Designing a minibinder for an Actinomycetes glyoxalase-family protein

How can a small protein grip a surface made largely of loops and crowded with both kinds of charge? This site, on a glyoxalase/bleomycin resistance protein/dioxygenase from Actinomycetes, mixes arginines and acidic residues with a few aromatic and aliphatic side chains. All structures and outcomes here are computed, so experiments might tell a different story.

Target sequence: MTTLKRISLGVRDDRRAGEFWRQALGYVRRPPRFEGDDWIVLEPRAGEPGAAIAMDVSESPVQEFPRVHFDLDAGDRDLDEEVERLMALGARRVDWPHYPDPPPRGGLPYVVLADPEGNRFCVEGHRSGDGSHRAGTVGRETGSREPSDGS

Starting binder, 68 residues: MFRIVLEVKAPEDEYYDGYQVAKNLAFRVKRALKATGLYDVKARIRPEEDEDGNVIFRISIDIKPKRR

Modelled complex:
Amino acid sequence: MTTLKRISLGVRDDRRAGEFWRQALGYVRRPPRFEGDDWIVLEPRAGEPGAAIAMDVSESPVQEFPRVHFDLDAGDRDLDEEVERLMALGARRVDWPHYPDPPPRGGLPYVVLADPEGNRFCVEGHRSGDGSHRAGTVGRETGSREPSDGS
Amino acid sequence: MFRIVLEVKAPEDEYYDGYQVAKNLAFRVKRALKATGLYDVKARIRPEEDEDGNVIFRISIDIKPKRR
Repeated sequence: MTTLKRISLGVRDDRRAGEFWRQALGYVRRPPRFEGDDWIVLEPRAGEPGAAIAMDVSESPVQEFPRVHFDLDAGDRDLDEEVERLMALGARRVDWPHYPDPPPRGGLPYVVLADPEGNRFCVEGHRSGDGSHRAGTVGRETGSREPSDGS
Repeated sequence: MFRIVLEVKAPEDEYYDGYQVAKNLAFRVKRALKATGLYDVKARIRPEEDEDGNVIFRISIDIKPKRR
């Protein structure tokens, strides 16, 4: 039976993208296997699950609606705090037209981000009931499309 | 009418990883040249094994001015 060994992510700037994903996932860069080996391969830390991710320099344009994307799990961390961490690493929010409105009462909320290359991915997680939210801001604001601004 | 030749040397048992290094290098160079808008660019990678247990990935990048 075959297994998923490695995902190759097409990038324009493999050093920048590699550093982002290394820090975002807490992965370890595989050491060079020979002199001149500059292929960036990121691996889970020893004993942790996950597929390796390689940075392959690509001529393909970035896809606004990618056919394959990562779903990241914020785990025990607050979703909005995790989003802010990823943005500090170089991710940015995108104008995502498919968020449910109103948000569903069940299920896990998510945020769509783009990595520094513009490759889109999702972060899923829980939100704190008394975290960074401002009372009344969402109810007053008519121009805001997303109340998840970490406020 | 230019040709750039680059070589990536890897042990034979690292063939696949060596090829990926060569491919990434070729694409970086091709992208940089294409970004000027001035050139048609073709890249080719040819592996050649040596007697010392290595593979040499020879990258040939052919560069021609675009016609107007």

Each mutant is made from and compared with the reference, the best design so far.

1. What would you anticipate for binding with p.Pro11Ser/p.Val21Pro in the binder? Prediction: a decline. In the reference, Pro11 rests against target Phe34, and Val21, in the first helix, against target Trp39. The mutant cannot be placed reliably. Proline may disrupt the helix, but either replacement could be responsible.

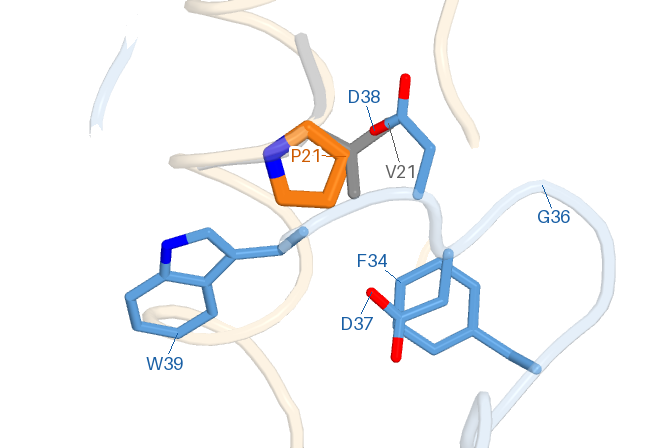
The p.Val21Pro replacement near target Phe34, Asp37 and Trp39, with the old side chain gray, the new one orange and target residues blue. Each close-up shows one of several predicted models, with close polar atoms joined by dashes; a bond that most other predictions lack is treated as absent in the text.

2. Does p.Phe27Tyr compromise binding? Prediction: no, it stays about the same. Phe27, on the first helix, lies against target Val57 and Glu59, while tyrosine keeps only Val57. The added hydroxyl finds no evident partner, and the reference stands.

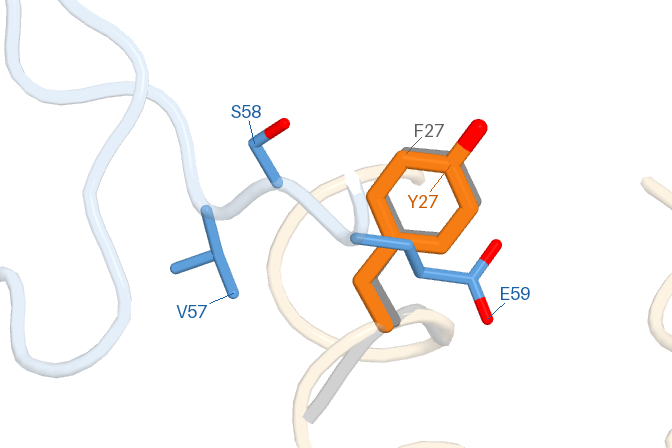
The p.Phe27Tyr replacement beside target Val57, Ser58 and Glu59.

3. Does p.Lys9Met/p.Glu14Arg retain, exceed or fall short of the reference's binding? Prediction: it roughly retains it. Position 9, in the first strand, only grazes target Phe34 and Glu35 with either residue. In the following loop, Arg14 trades a salt bridge to target Arg33 for a like-charge approach, yet still lies against Arg33 and Phe34. That packing may cushion the change. Neither replacement is kept.

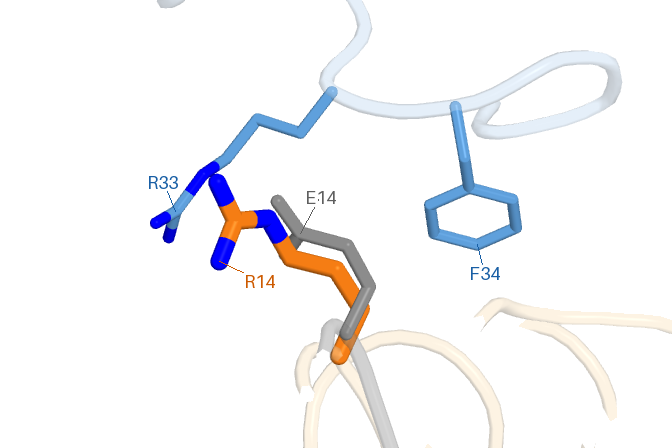
The p.Glu14Arg replacement beside target Arg33 and Phe34.

4. What do you expect from p.Arg31Ile? Prediction: improved binding. Arg31, on the first helix, hydrogen-bonds to the backbone of target Arg12 but brings two positive charges together. Isoleucine gives up the bond and nestles against target Arg12 and Glu59. Relief from repulsion, plus nonpolar packing, probably explains the gain. This becomes the reference.

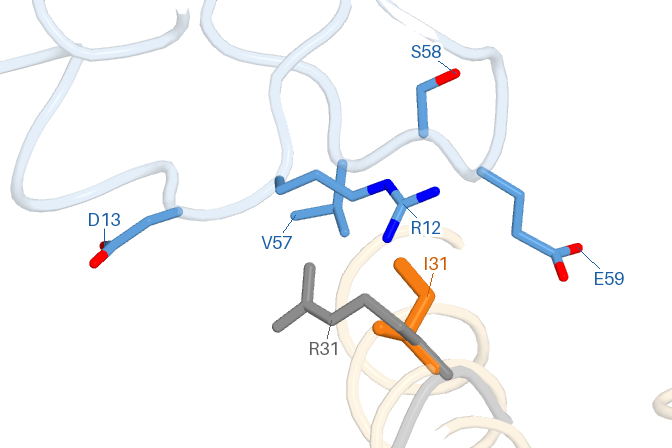
The p.Arg31Ile replacement near target Arg12 and Glu59.

5. Is binding compromised by p.Asn24Ile/p.Ile31His? Prediction: yes, severely, and no dependable binding arrangement emerges. Binder Asn24 hydrogen-bonds to the backbone of target Met55 and Val57, which an isoleucine side chain cannot do. Histidine meanwhile displaces the favorable Ile31. Either loss could matter, and both replacements are dropped.

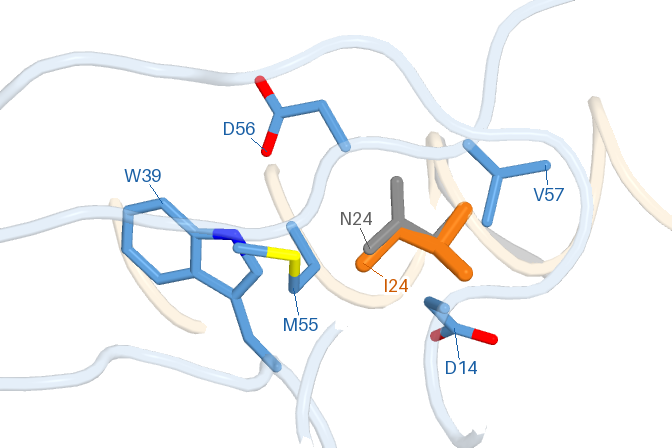
The p.Asn24Ile replacement, overlaid on the earlier design's pose, near target Met55, Asp56 and Val57.

6. Does p.Pro11Ser alone match, exceed or fall short of the reference? Prediction: its binding falls short. Serine loses proline's contact with target Phe34, and the salt bridge from binder Glu14 to target Arg33 also disappears. The rigid proline ring probably both covers the aromatic side chain and steadies the adjoining binder loop.

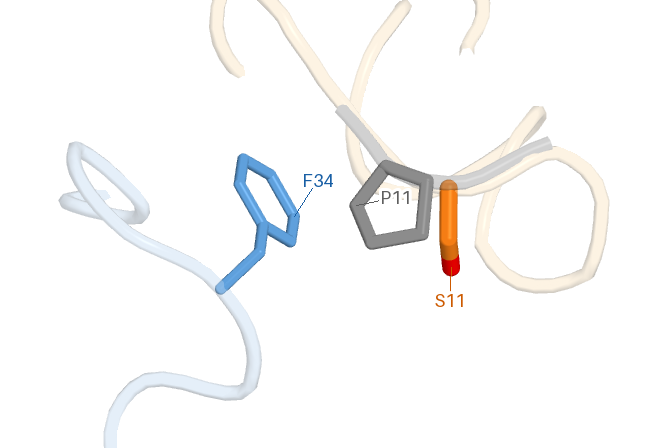
The p.Pro11Ser replacement beside target Phe34.

7. What outcome would you anticipate for p.Ala10Gly/p.Pro11Ala/p.Ile31Leu? Prediction: weaker binding. Leu31 touches target Arg12 and Glu59 just as isoleucine does, but positions 10 and 11 both let go of target Phe34. Binder Asp17 picks up contact with that ring, apparently without compensating. The trimmed strand is the likelier cause, though the replacements are not separated here.

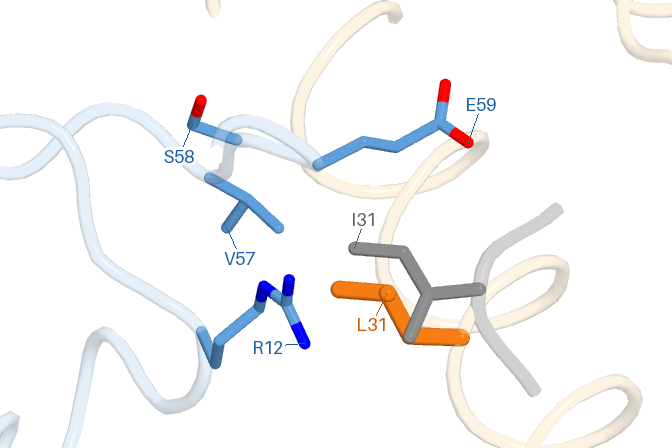
The p.Ile31Leu replacement near target Arg12 and Glu59.

8. Does binding suffer with p.Lys9Glu/p.Pro11Gly? Prediction: yes, greatly, with no reliable placement on the target. Glycine removes the ring that meets target Phe34 and may loosen the strand, while glutamate puts negative charge where lysine brushes target Glu35. Their shares of the loss are unknown.

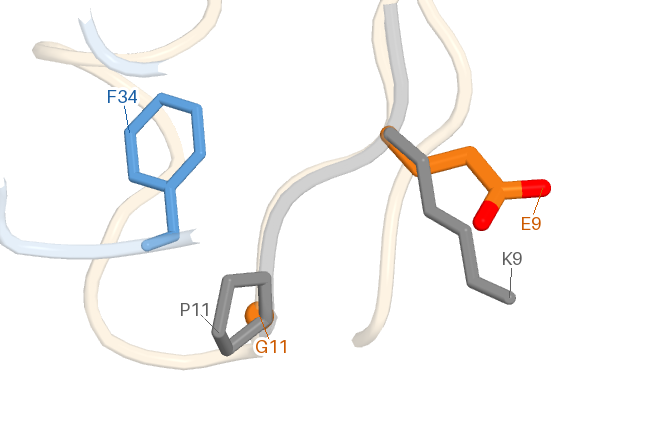
The p.Lys9Glu/p.Pro11Gly replacements near target Phe34.

9. Does p.Glu14Asp/p.Gln20Met retain, exceed or fall short of the reference's binding? Prediction: it exceeds it. The binder's shorter Asp14 preserves the salt bridge to target Arg33 and contact with Phe34. Met20, on the first helix, keeps glutamine's contact with target Trp39 and also reaches Asp56. Binder Lys23 gains a salt bridge to target Asp56 and a hydrogen bond to the Val57 backbone. Methionine's greasy chain should suit tryptophan, but the credit belongs to the pair, and both are carried forward.

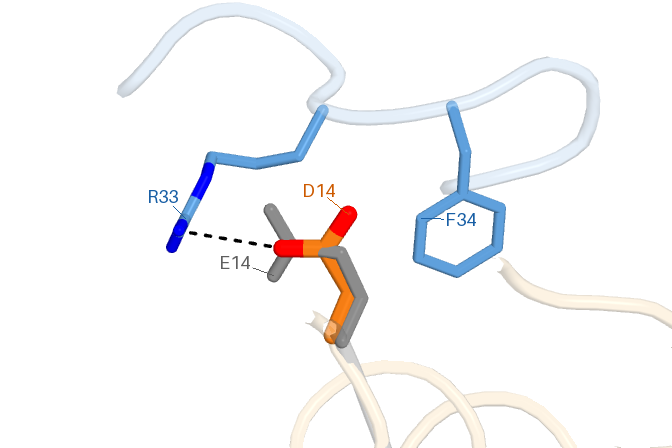
The p.Glu14Asp replacement beside target Arg33 and Phe34.

10. How would you expect p.Asp17Met to affect binding? Prediction: a steep decline. Asp17, on the first helix, forms salt bridges with target Arg30 and Arg33 and touches Trp39. Methionine merely leans on target Arg33 and Phe34. The charge pairing evidently outweighs the cost of sitting near target Asp37, so aspartate stays.

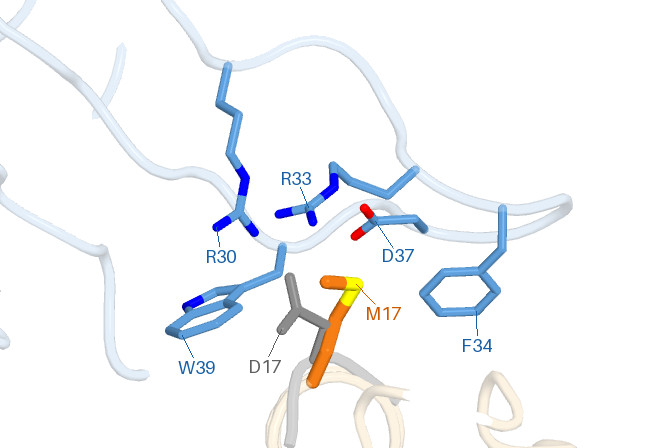
The p.Asp17Met replacement among target Arg30, Arg33, Phe34, Asp37 and Trp39.

11. Does p.Val21Asn/p.Arg46Glu compromise binding? Prediction: yes. Val21 now sits against target Phe34, Asp37 and Trp39. Asparagine hydrogen-bonds to Asp37 and the backbone of Asp38 and Trp39, but gives up the aromatic packing. Position 46, in the binder's second strand, has no lasting target contact either way, though its charge reversal could hurt an approach to so many acids. The cause is unresolved, and neither is kept.

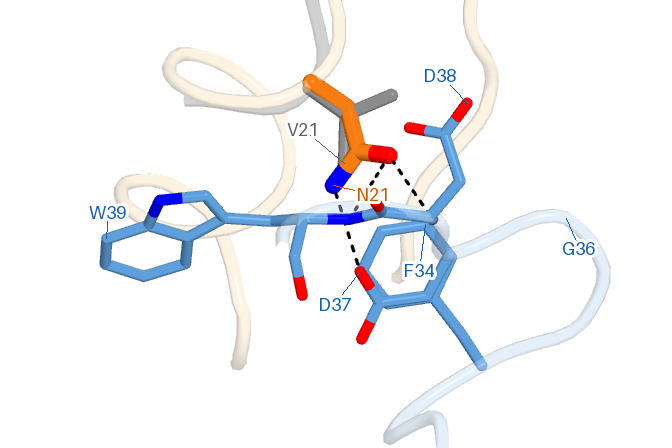
The p.Val21Asn replacement near target Phe34, Asp37, Asp38 and Trp39.

12. Does p.Pro11Ala match, exceed or fall short of the reference? Prediction: its binding falls short. Like serine, alanine loses touch with target Phe34. A small nonpolar side chain is apparently no substitute for proline's shape and stiffness.

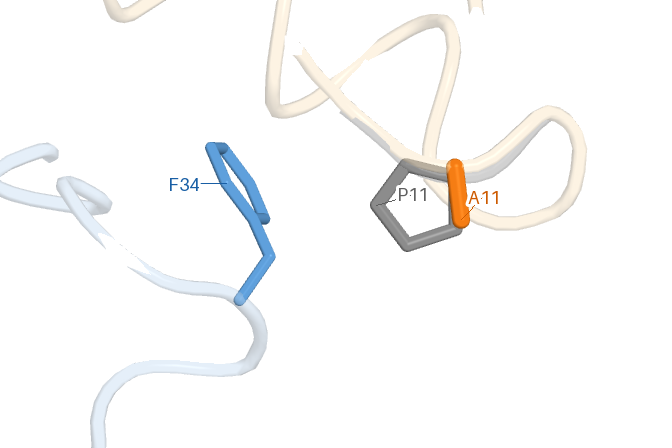
The p.Pro11Ala replacement beside target Phe34.

13. What would you anticipate from p.Ile31Glu? Prediction: much weaker binding. Glutamate gains a salt bridge to target Arg12 but sits near target Glu59, which also loses contact with binder Phe27. Together with mutant 4, this suggests that either charge meets a repelling neighbor here, a conflict the retained isoleucine avoids.

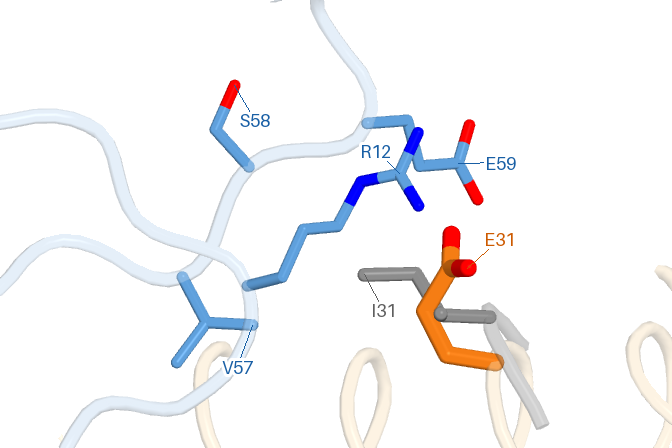
The p.Ile31Glu replacement near target Arg12 and Glu59.

14. Is binding compromised by p.Ala32Arg? Prediction: no, it is strengthened, and this becomes the reference. Neither residue at this position on the first helix makes lasting contact with the target, so contacts do not explain the gain.

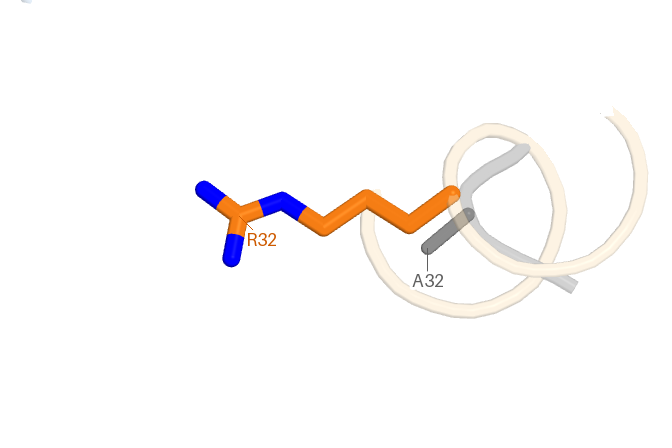
The p.Ala32Arg replacement, with no target residue close enough to draw.

15. Does p.Val21Asn/p.Leu25Arg/p.Phe27Ser retain, exceed or fall short of the reference's binding? Prediction: it exceeds it, and all three are kept. Asn21 loses valine's contact with target Trp39 but stays against Phe34 and hydrogen-bonds to Asp37 and the Asp38 backbone. Where Leu25 makes no steady contact, arginine reaches the target's acidic loop, pairing with Asp38 and bonding to the Gly36 backbone. Ser27 trades broad packing along target Val57 to Glu59 for a hydrogen bond to the Val57 backbone, and binder Lys34 settles against Glu59. Asn21 also appears in unsuccessful mutant 11, so its value may depend on its companions.

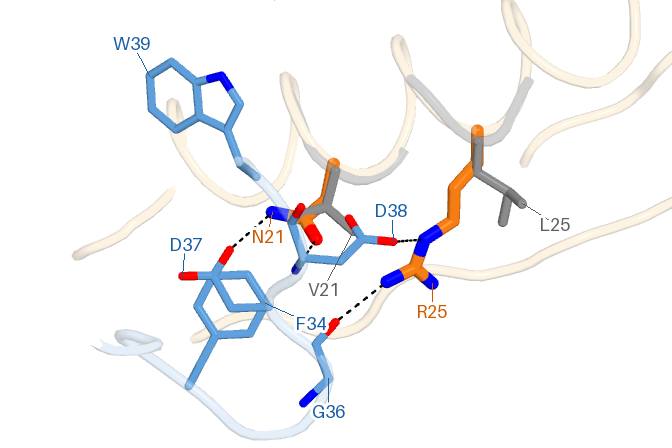
The p.Val21Asn/p.Leu25Arg replacements near target Phe34, Gly36, Asp37 and Asp38.

16. What do you expect of p.Asn21Gln/p.Lys30Ser? Prediction: a large drop in binding. The longer Gln21 still touches target Phe34 but bonds to the Gly36 backbone instead of Asp37 and Asp38. On the same helix, Ser30 reduces lysine's salt bridge and packing with target Glu59 to a hydrogen bond. Both changes plausibly cost something, and neither is adopted.

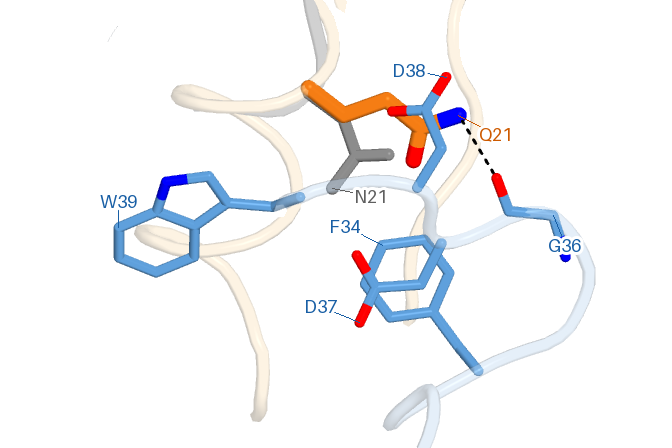
The p.Asn21Gln replacement near target Phe34, Gly36, Asp37 and Asp38.

17. Does p.Ala10Leu/p.Asn24Asp compromise binding? Prediction: yes, badly. Leu10 touches target Phe34 as alanine does. Asp24 keeps the bond to the target's Val57 backbone but loses the one to Met55 and brings negative charge near target Asp14 and Asp56. Binder Asp14 also stops packing against target Arg33 and Phe34, and binder Asn21 against target Asp37. Repulsion is a likely cause, though leucine's bulk may contribute. The reference stands.

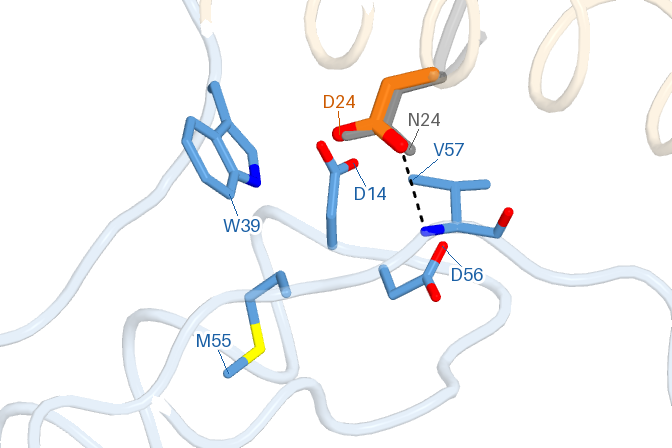
The p.Asn24Asp replacement near target Asp14, Met55, Asp56 and Val57.

Which design comes out best? Mutant 15, carrying p.Glu14Asp/p.Gln20Met/p.Val21Asn/p.Leu25Arg/p.Phe27Ser/p.Arg31Ile/p.Ala32Arg, is predicted to bind far better than the starting binder, with a confidently modelled interface.

Final sequence: MFRIVLEVKAPEDDYYDGYMNAKNRASRVKIRLKATGLYDVKARIRPEEDEDGNVIFRISIDIKPKRR

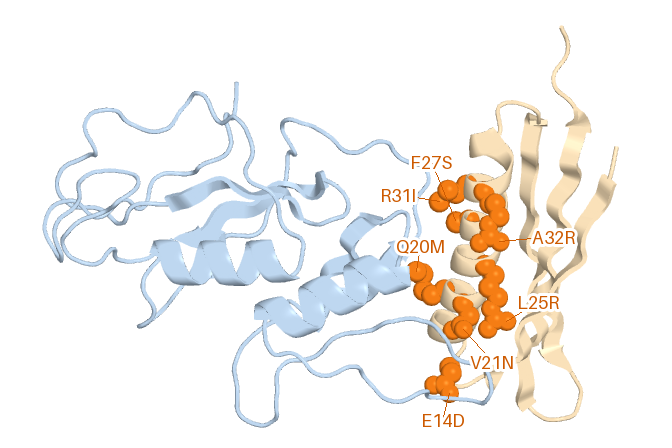
The whole final complex, with the target pale blue, the binder pale orange and side chains that differ from the start as orange spheres.

What does this target want? The predictions favor nonpolar cover for its aromatic residues: binder Ala10 and especially Pro11 against target Phe34, and binder Tyr16 and Met20 against target Trp39. They favor an acid at binder position 17 for target Arg30 and Arg33, with the acid at position 14 apparently more negotiable.

Further along the helix, the favored design answers the target's acids with positive side chains: Lys23 for Asp56, Arg25 and Arg28 for Asp38, and Lys30 and Lys34 for Glu59. Short, neutral polar residues at binder positions 21, 24 and 27 hydrogen-bond to the target's backbone, although their support comes from combined replacements. Binder position 31, between target Arg12 and Glu59, does best with isoleucine, and Arg32 is favored for reasons that remain unclear.

The predictions argue against shrinking Pro11, removing the charge at position 17 or placing a charge at position 31, and, less certainly, against replacing Asn24 or putting proline in the helix. A new salt bridge here should always be weighed against the like charges around it.